# Designing a minibinder against L-dopachrome isomerase

The target is L-dopachrome isomerase from a Verrucomicrobiota bacterium.

Target sequence: MPYLLIRTNRQISEAEQSSLLAEASQIVATSLAKPEKYVMVGYEPTSALVFDSKPDPAVFLDLRSIGIPEPARKTIAGALAKCMVERLDVSADRVYLVMTDVPAKHWGQGETTFG

Starting binder sequence: MREKLLAAFRLLLEVKRRAGHFGGSEEAVREFGQEEIERIRGLRDSELAQRARVFKTVLEAMTLNAEQQRLADQAIALLREVMNN

In silico complex, binder last:
């Protein structure tokens, strides 16, 4: 069960947002080898974001998933960063990703948990 | 072009299996594979290139040994054909 949150100070159109979310969802599903029907992706633009004391374009990615295989972690980061660079026109050195491996029993769905 | 995309996806699955990127059971791999194949079969022709770009992006981000890289290169060659159409 993956959840990706995209936070950025880049302003893009609704059509561009839809394309970004679709591509990010596909990258997460493919990178983690999880059916895309389990992937949730959110886009949260911020009116203010500063990195290196500058308001220039930047992206913070928060990925939570039940199981993130150690060999796949660099692949996930690289694929998502490339997507952000191309879709948001940001420099790769201003894209950061945090990955959290969540136990299945800590992930709720409806009235139950996965674990 | 759809058949090329499906072939590339099957190669991508094998590359990920050999690279240990599933982390789970063969049944989990099978579920992912089945769901994605059905999704590819339902894509419009105009959507194939974008999906190929996703698969290529993931493959290019992988760290692979020589045998795995040869499989990945076969998949990437197919994906480029889909993307350039």
């Amino acid at each position: 069960m993956p959840y990706l949150l995209i936070r950025t100070n880049r302003q893009i159109s609704e059509a561009e947002q839809s394309s970004l979310l679709a591509e990010a969802s596909q990258i997460v599903a493919t990178s983690l080898a999880k059916p895309e029907k389990y992937v949730m992706v959110g886009y949260e633009p911020t009116s203010a974001l500063v990195f290196d004391s500058k308001p220039d374009p930047a992206v913070f990615l928060d990925l939570r998933s039940i199981g993130i295989p150690e060999p796949a972690r660099k692949t996930i980061a690289g694929a998502l960063a490339k997507c952000m660079v191309e879709r948001l026109d940001v420099s790769a050195d201003r894209v950061y990703l945090v990955m959290t491996d969540v136990p299945a029993k800590h992930w709720g769905q409806g009235e139950t948990t996965f674990g | 072009m759809r058949e090329k995309l499906l072939a590339a996806f099957r190669l991508l699955l094998e590359v990920k299996r050999r690279a240990g990127h599933f982390g789970g059971s063969e049944e989990a791999v099978r579920e992912f594979g089945q769901e994605e194949i059905e999704r590819i079969r339902g894509l419009r022709d105009s959507e194939l290139a974008q999906r190929a770009r996703v698969f290529k992006t993931v493959l290019e981000a992988m760290t692979l040994n020589a045998e795995q890289q040869r499989l990945a290169d076969q998949a990437i060659a197919l994906l480029r054909e889909v993307m350039n159409n």

All structures here are computed models of the complex, and all binding outcomes are predicted rather than measured.

## Helix 2 beside the target's P35

In the E35D variant, the interaction with the target is predicted to be stronger than in the starting design. E35, on binder helix 2, rests against target P35 and forms a salt bridge with target K37. Aspartate keeps the negative charge on a side chain one carbon shorter. It still touches P35, but trades the salt bridge for a hydrogen bond to the backbone of target E36.

A short side chain bonded to backbone has little freedom to lose on binding, which may outweigh the contacts lost elsewhere, including a salt bridge from binder R51 to target E36. E35D is carried forward.

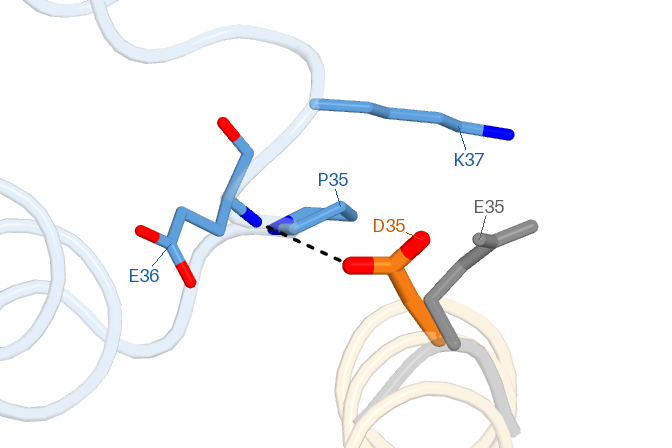
E35D near target P35, E36 and K37, with the old side chain in gray, the new one in orange and target residues in blue. In every panel, a dashed line is a polar contact in that particular model; the text goes by what most predictions agree on, which may be fewer bonds.

## Helix 3 and the loop after helix 1

T57I, compared with the best design so far, is predicted to leave affinity about the same. T57 on binder helix 3 touches target A79, and the larger, nonpolar isoleucine also reaches target K82. The added packing brings no clear benefit, so T57 stays.

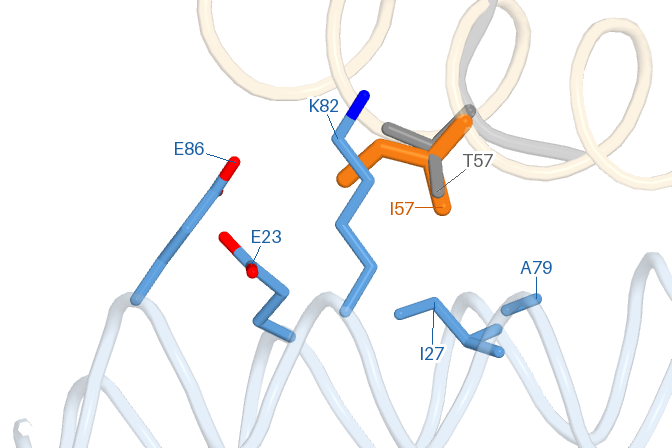
T57I with target I27, A79 and K82 among its neighbors.

Consider H21F next. It makes little difference to predicted binding. H21, in the binder's loop, lies against target P71 and A72 and hydrogen bonds to the P71 backbone. Phenylalanine cannot make that bond, but keeps the packing and extends it to target A33 and P69. The two effects may cancel, and H21 is retained.

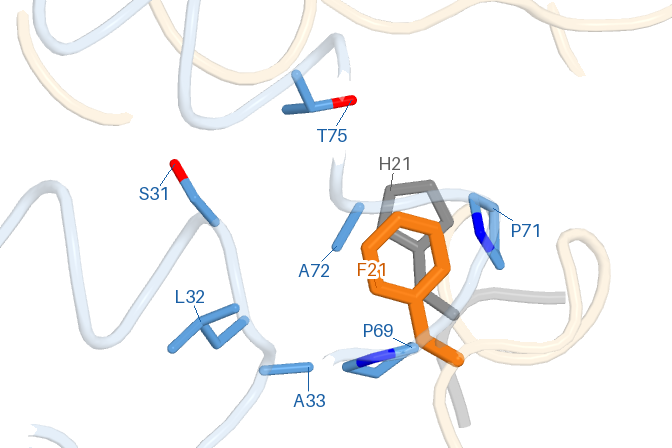
H21F beside target A33, P69, P71 and A72.

## Around the target's Q26 and E36

Variant R51L shows a large loss in predicted affinity. R51 on binder helix 3 both lies along target Q26 and hydrogen bonds to it, whereas leucine hardly reaches it. Binder D35 also loses its bond to the backbone of target E36, and binder R39 stops packing against that residue. Arginine's reach and polar tip may therefore help seat both helices. The mutation is dropped.

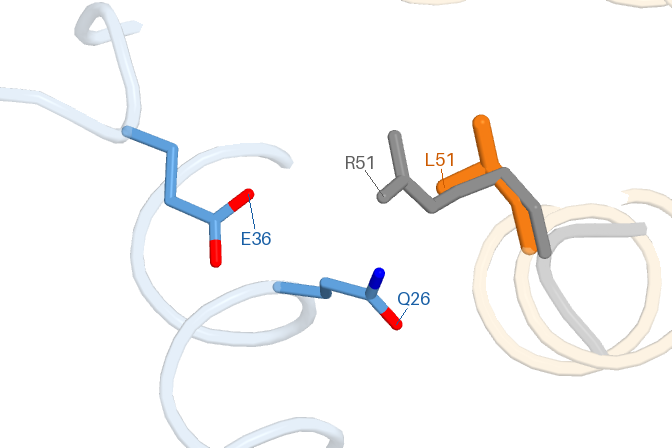
R51L with target Q26 and E36.

In the D35I variant, the modeled interaction is weakened. Isoleucine still touches target P35, but its hydrocarbon side chain cannot hydrogen bond to the backbone of target E36. Nearby contacts rearrange, and binder R51 regains its salt bridge, apparently without making up the difference. Of the three residues tried here, only aspartate makes the backbone bond, which suggests why it is favored. D35 stays.

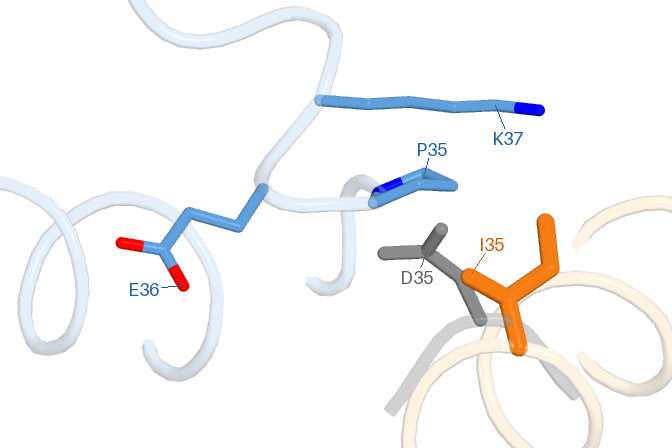
D35I next to target P35, E36 and K37.

V54L is predicted to reduce affinity sharply relative to the best design so far. At this position on binder helix 3, valine and leucine both contact target Q26 and I27. The differences appear farther away: binder D35 loses its hold on target P35 and E36, while binder G23, E31 and F32 gain contacts. One reading is that leucine is too long for a snug site and nudges the rest of the interface. V54 is kept.

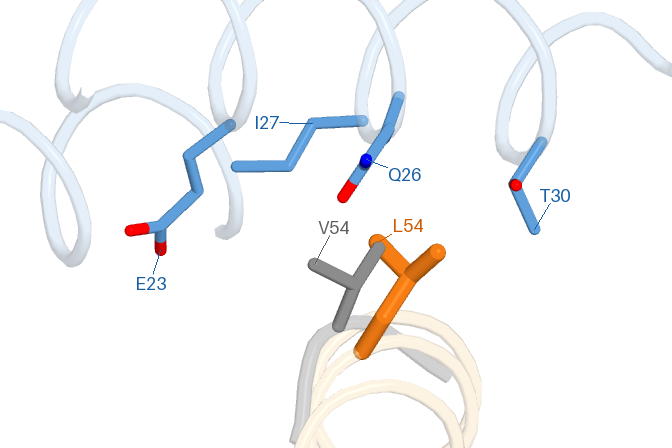
V54L among target E23, Q26, I27 and T30.

Now take R51G. It greatly hurts predicted binding. With no side chain, glycine gives up nearly all contact with target Q26. Binder Q50 also loses its hydrogen bond to Q26, and binder D35 its bond to the target backbone. Since leucine and glycine both fare poorly, the likely cause is the absence of arginine's contacts. R51 remains.

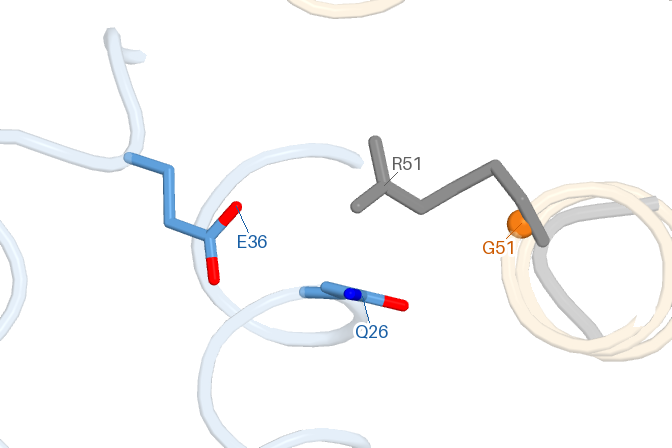
R51G with target Q26 and E36.

## Helices 1 and 4

Variant K16L brings a gain in predicted affinity. K16 on binder helix 1 hydrogen bonds to the backbone of target T30 and S31 and rests against S31 and A33, while leucine only grazes T30. Binder H21 moves its hydrogen bond from the backbone of target P71 to that of S31, and binder L12 and F55 lose contact with T30.

These contacts do not readily explain the gain, though leucine may avoid the cost of stripping water from a charged lysine. K16L joins E35D in the best design so far.

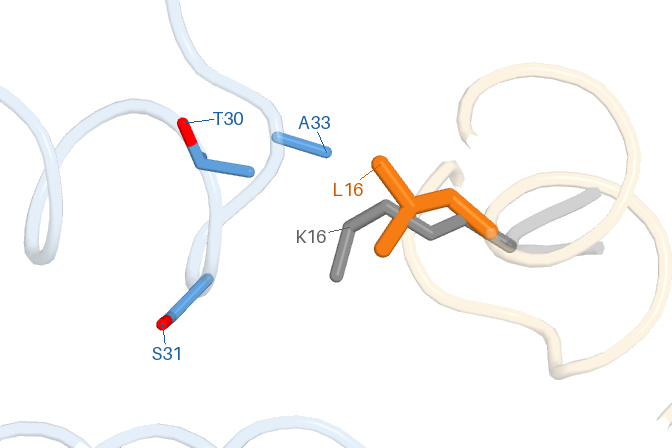
K16L near target T30, S31 and A33.

In the binder's A72G variant, the predicted interaction is essentially preserved. This position is on helix 4, where neither residue makes a lasting contact with the target. Glycine tends to destabilize helices, but no cost shows in the binding prediction. The mutation is not adopted.

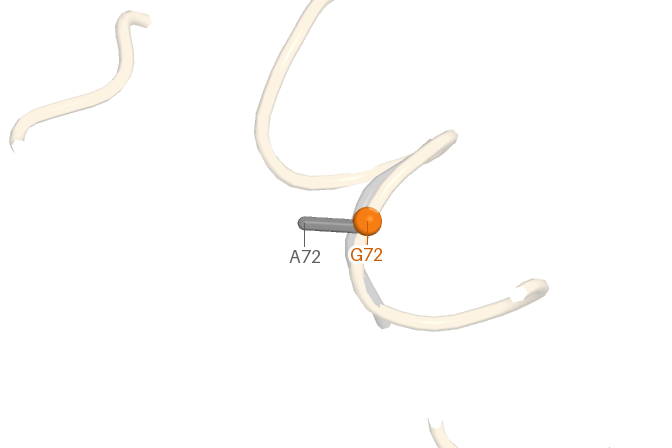
A72G on the binder, with no target residue close enough to draw.

## Helix 2 along the target's A33 loop, and helix 4

F32S, compared with the best design so far, is expected to reduce affinity. The ring of F32, on binder helix 2, spans target T30, A33, K34 and P35. Serine keeps the last three contacts and adds a hydrogen bond to the A33 backbone, but no longer reaches T30. Among other shifts, binder H21 loses its bond to target S31. The new hydrogen bond seems a poor exchange for a broad nonpolar surface, and F32 stays.

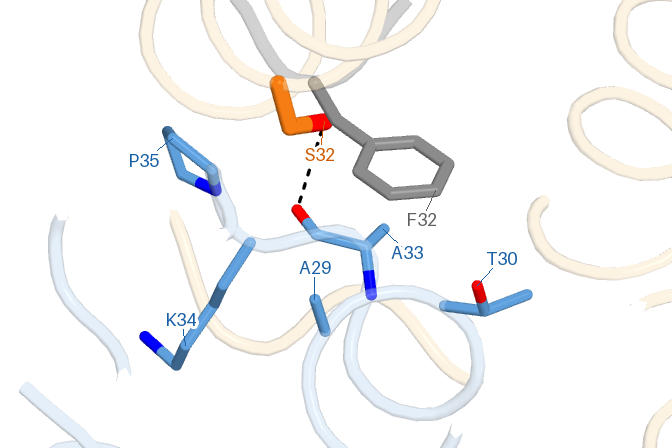
F32S beside target T30, A33, K34 and P35.

Turn to I76K. It leaves predicted binding about where it was. Replacing a hydrophobic side chain with a charged one is a substantial chemical change, but neither steadily engages the target from this position on binder helix 4. I76 is retained.

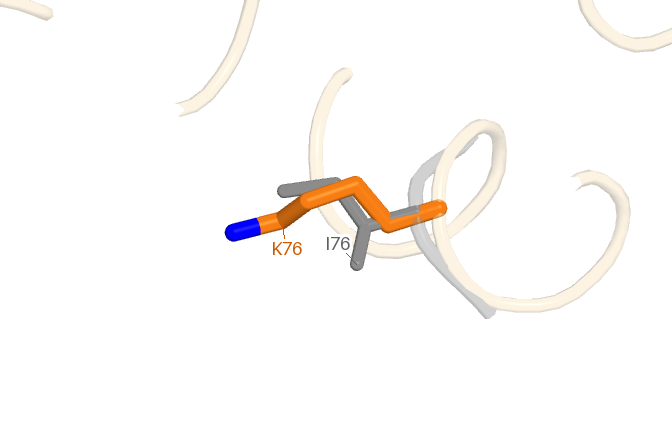
I76K on the binder, with no target residue near enough to show.

Variant F32L gives a loss in computed affinity. Leucine is hydrophobic too, yet it touches only target A33, letting go of T30, K34 and P35. Binder L12 regains contact with T30, but the design still falls behind. Together with the serine trial, this suggests that the site needs the breadth of a ring. F32 is kept.

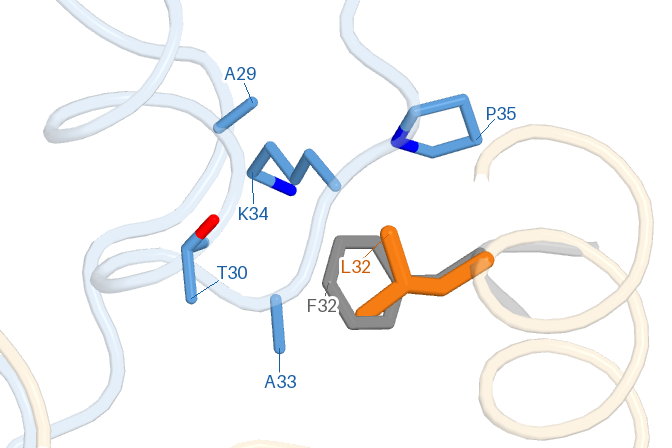
F32L beside target T30, A33, K34 and P35.

In the R39L variant, the predicted interaction is much weaker. R39 on binder helix 2 lies against target E36 and forms a salt bridge with it, while the shorter, neutral leucine finds no stable partner. The hydrogen bonds from binder E31 to target Y38 and from binder D35 to the target backbone also disappear. The charge pair probably anchors this otherwise acidic face of the helix, and R39 remains.

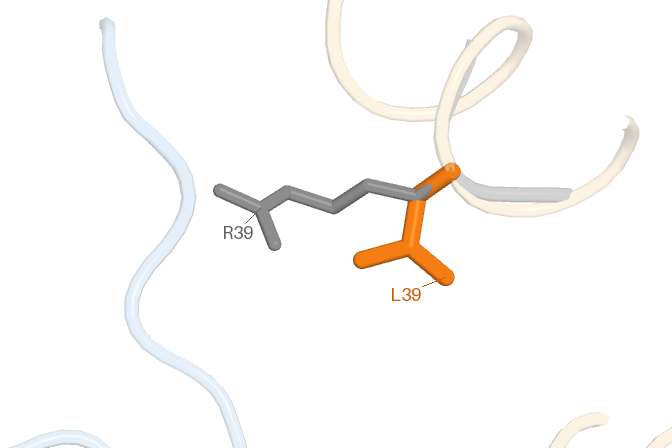
R39L, with the old binder laid onto the new pose and no target residue close enough to draw.

F32Y is predicted to roughly match the affinity of the best design so far. Tyrosine covers target T30, A33, K34 and P35 just as phenylalanine does, supporting the idea that the aromatic ring is what matters. Its hydroxyl offers no evident advantage, so the binder keeps F32.

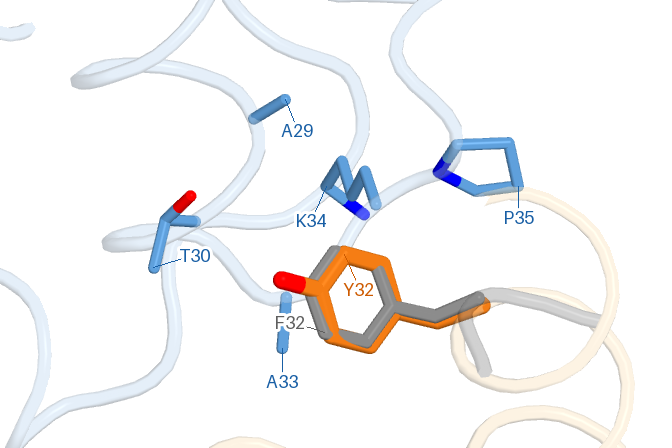
F32Y beside target T30, A33, K34 and P35.

## The binder's loop and helix 3 near target A33 and T30

Let's look at F22Y. It hurts predicted binding badly. F22, in the binder's loop, touches target A33. Tyrosine adds a hydrogen bond to the A33 backbone and reaches target K34 and P35, but the binder shifts on the target. Helix 2 gains contacts, while binder H21 loses its bond to target S31 and its packing against target P71 and A72. Accommodating the hydroxyl may cost more across the interface than it earns locally. The mutation is set aside.

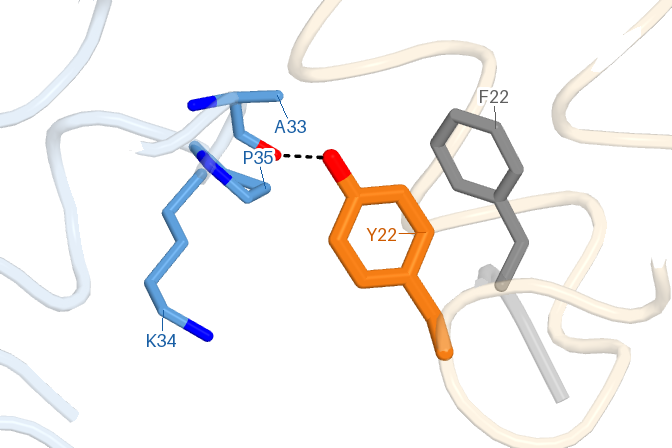
F22Y near target A33, K34 and P35, with the old binder laid onto the new pose.

Variant V58T shows a loss in predicted affinity. On binder helix 3, both residues sit against target T30, so the contacts alone do not explain the result. Threonine has nearly the shape of valine but replaces a methyl with a hydroxyl, which may be costly to bury without a hydrogen bond partner. V58 stays.

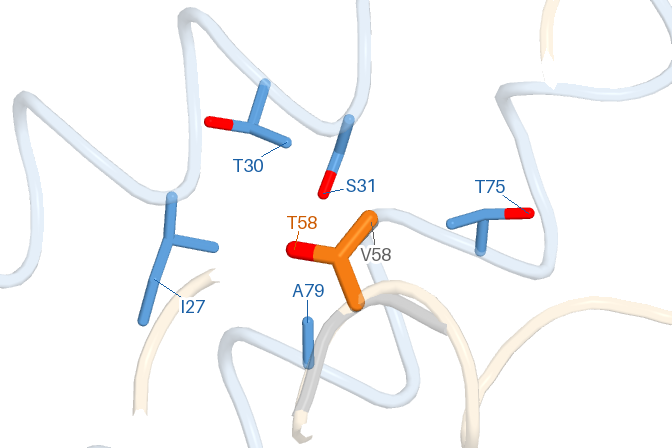
V58T among target I27, T30, S31, T75 and A79.

## The whole interface

The best design overall carries E35D and K16L. It is predicted to bind far better than the starting design, and its interface is modeled with confidence.

Final binder sequence: MREKLLAAFRLLLEVLRRAGHFGGSEEAVREFGQDEIERIRGLRDSELAQRARVFKTVLEAMTLNAEQQRLADQAIALLREVMNN

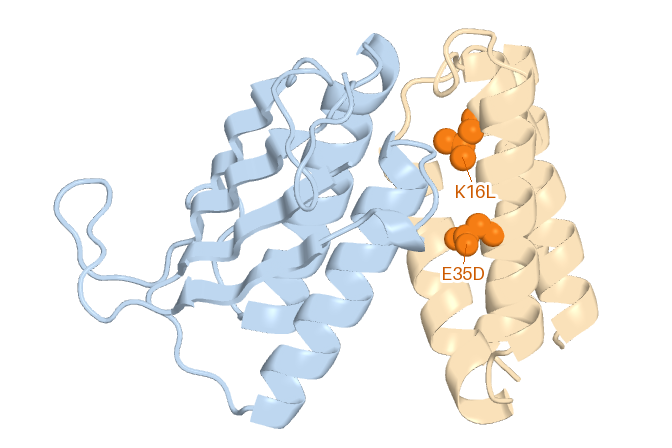
The final complex, with the target in pale blue, the binder in pale orange and the mutated side chains L16 and D35 as orange spheres.

On binder helix 2, the predictions favor an aromatic ring at 32, either phenylalanine or tyrosine, to cover target T30 and the A33 to P35 loop. They also favor aspartate at 35 to bond with the backbone of target E36, and arginine at 39 to pair with its charge.

On binder helix 3, they favor arginine at 51 against target Q26, and compact, nonpolar valines at 54 and 58 against target Q26, I27 and T30. Elsewhere on the binder, leucine is preferred to lysine at 16, and phenylalanine to tyrosine at 22. Positions 21, 57, 72 and 76 each tolerate the one substitution tried.

The predictions argue against removing either of those arginines, giving up the ring at 32, putting isoleucine at 35, enlarging 54, or introducing a hydroxyl at 22 or 58. They also give little reason to add a local contact when it displaces contacts elsewhere on the target.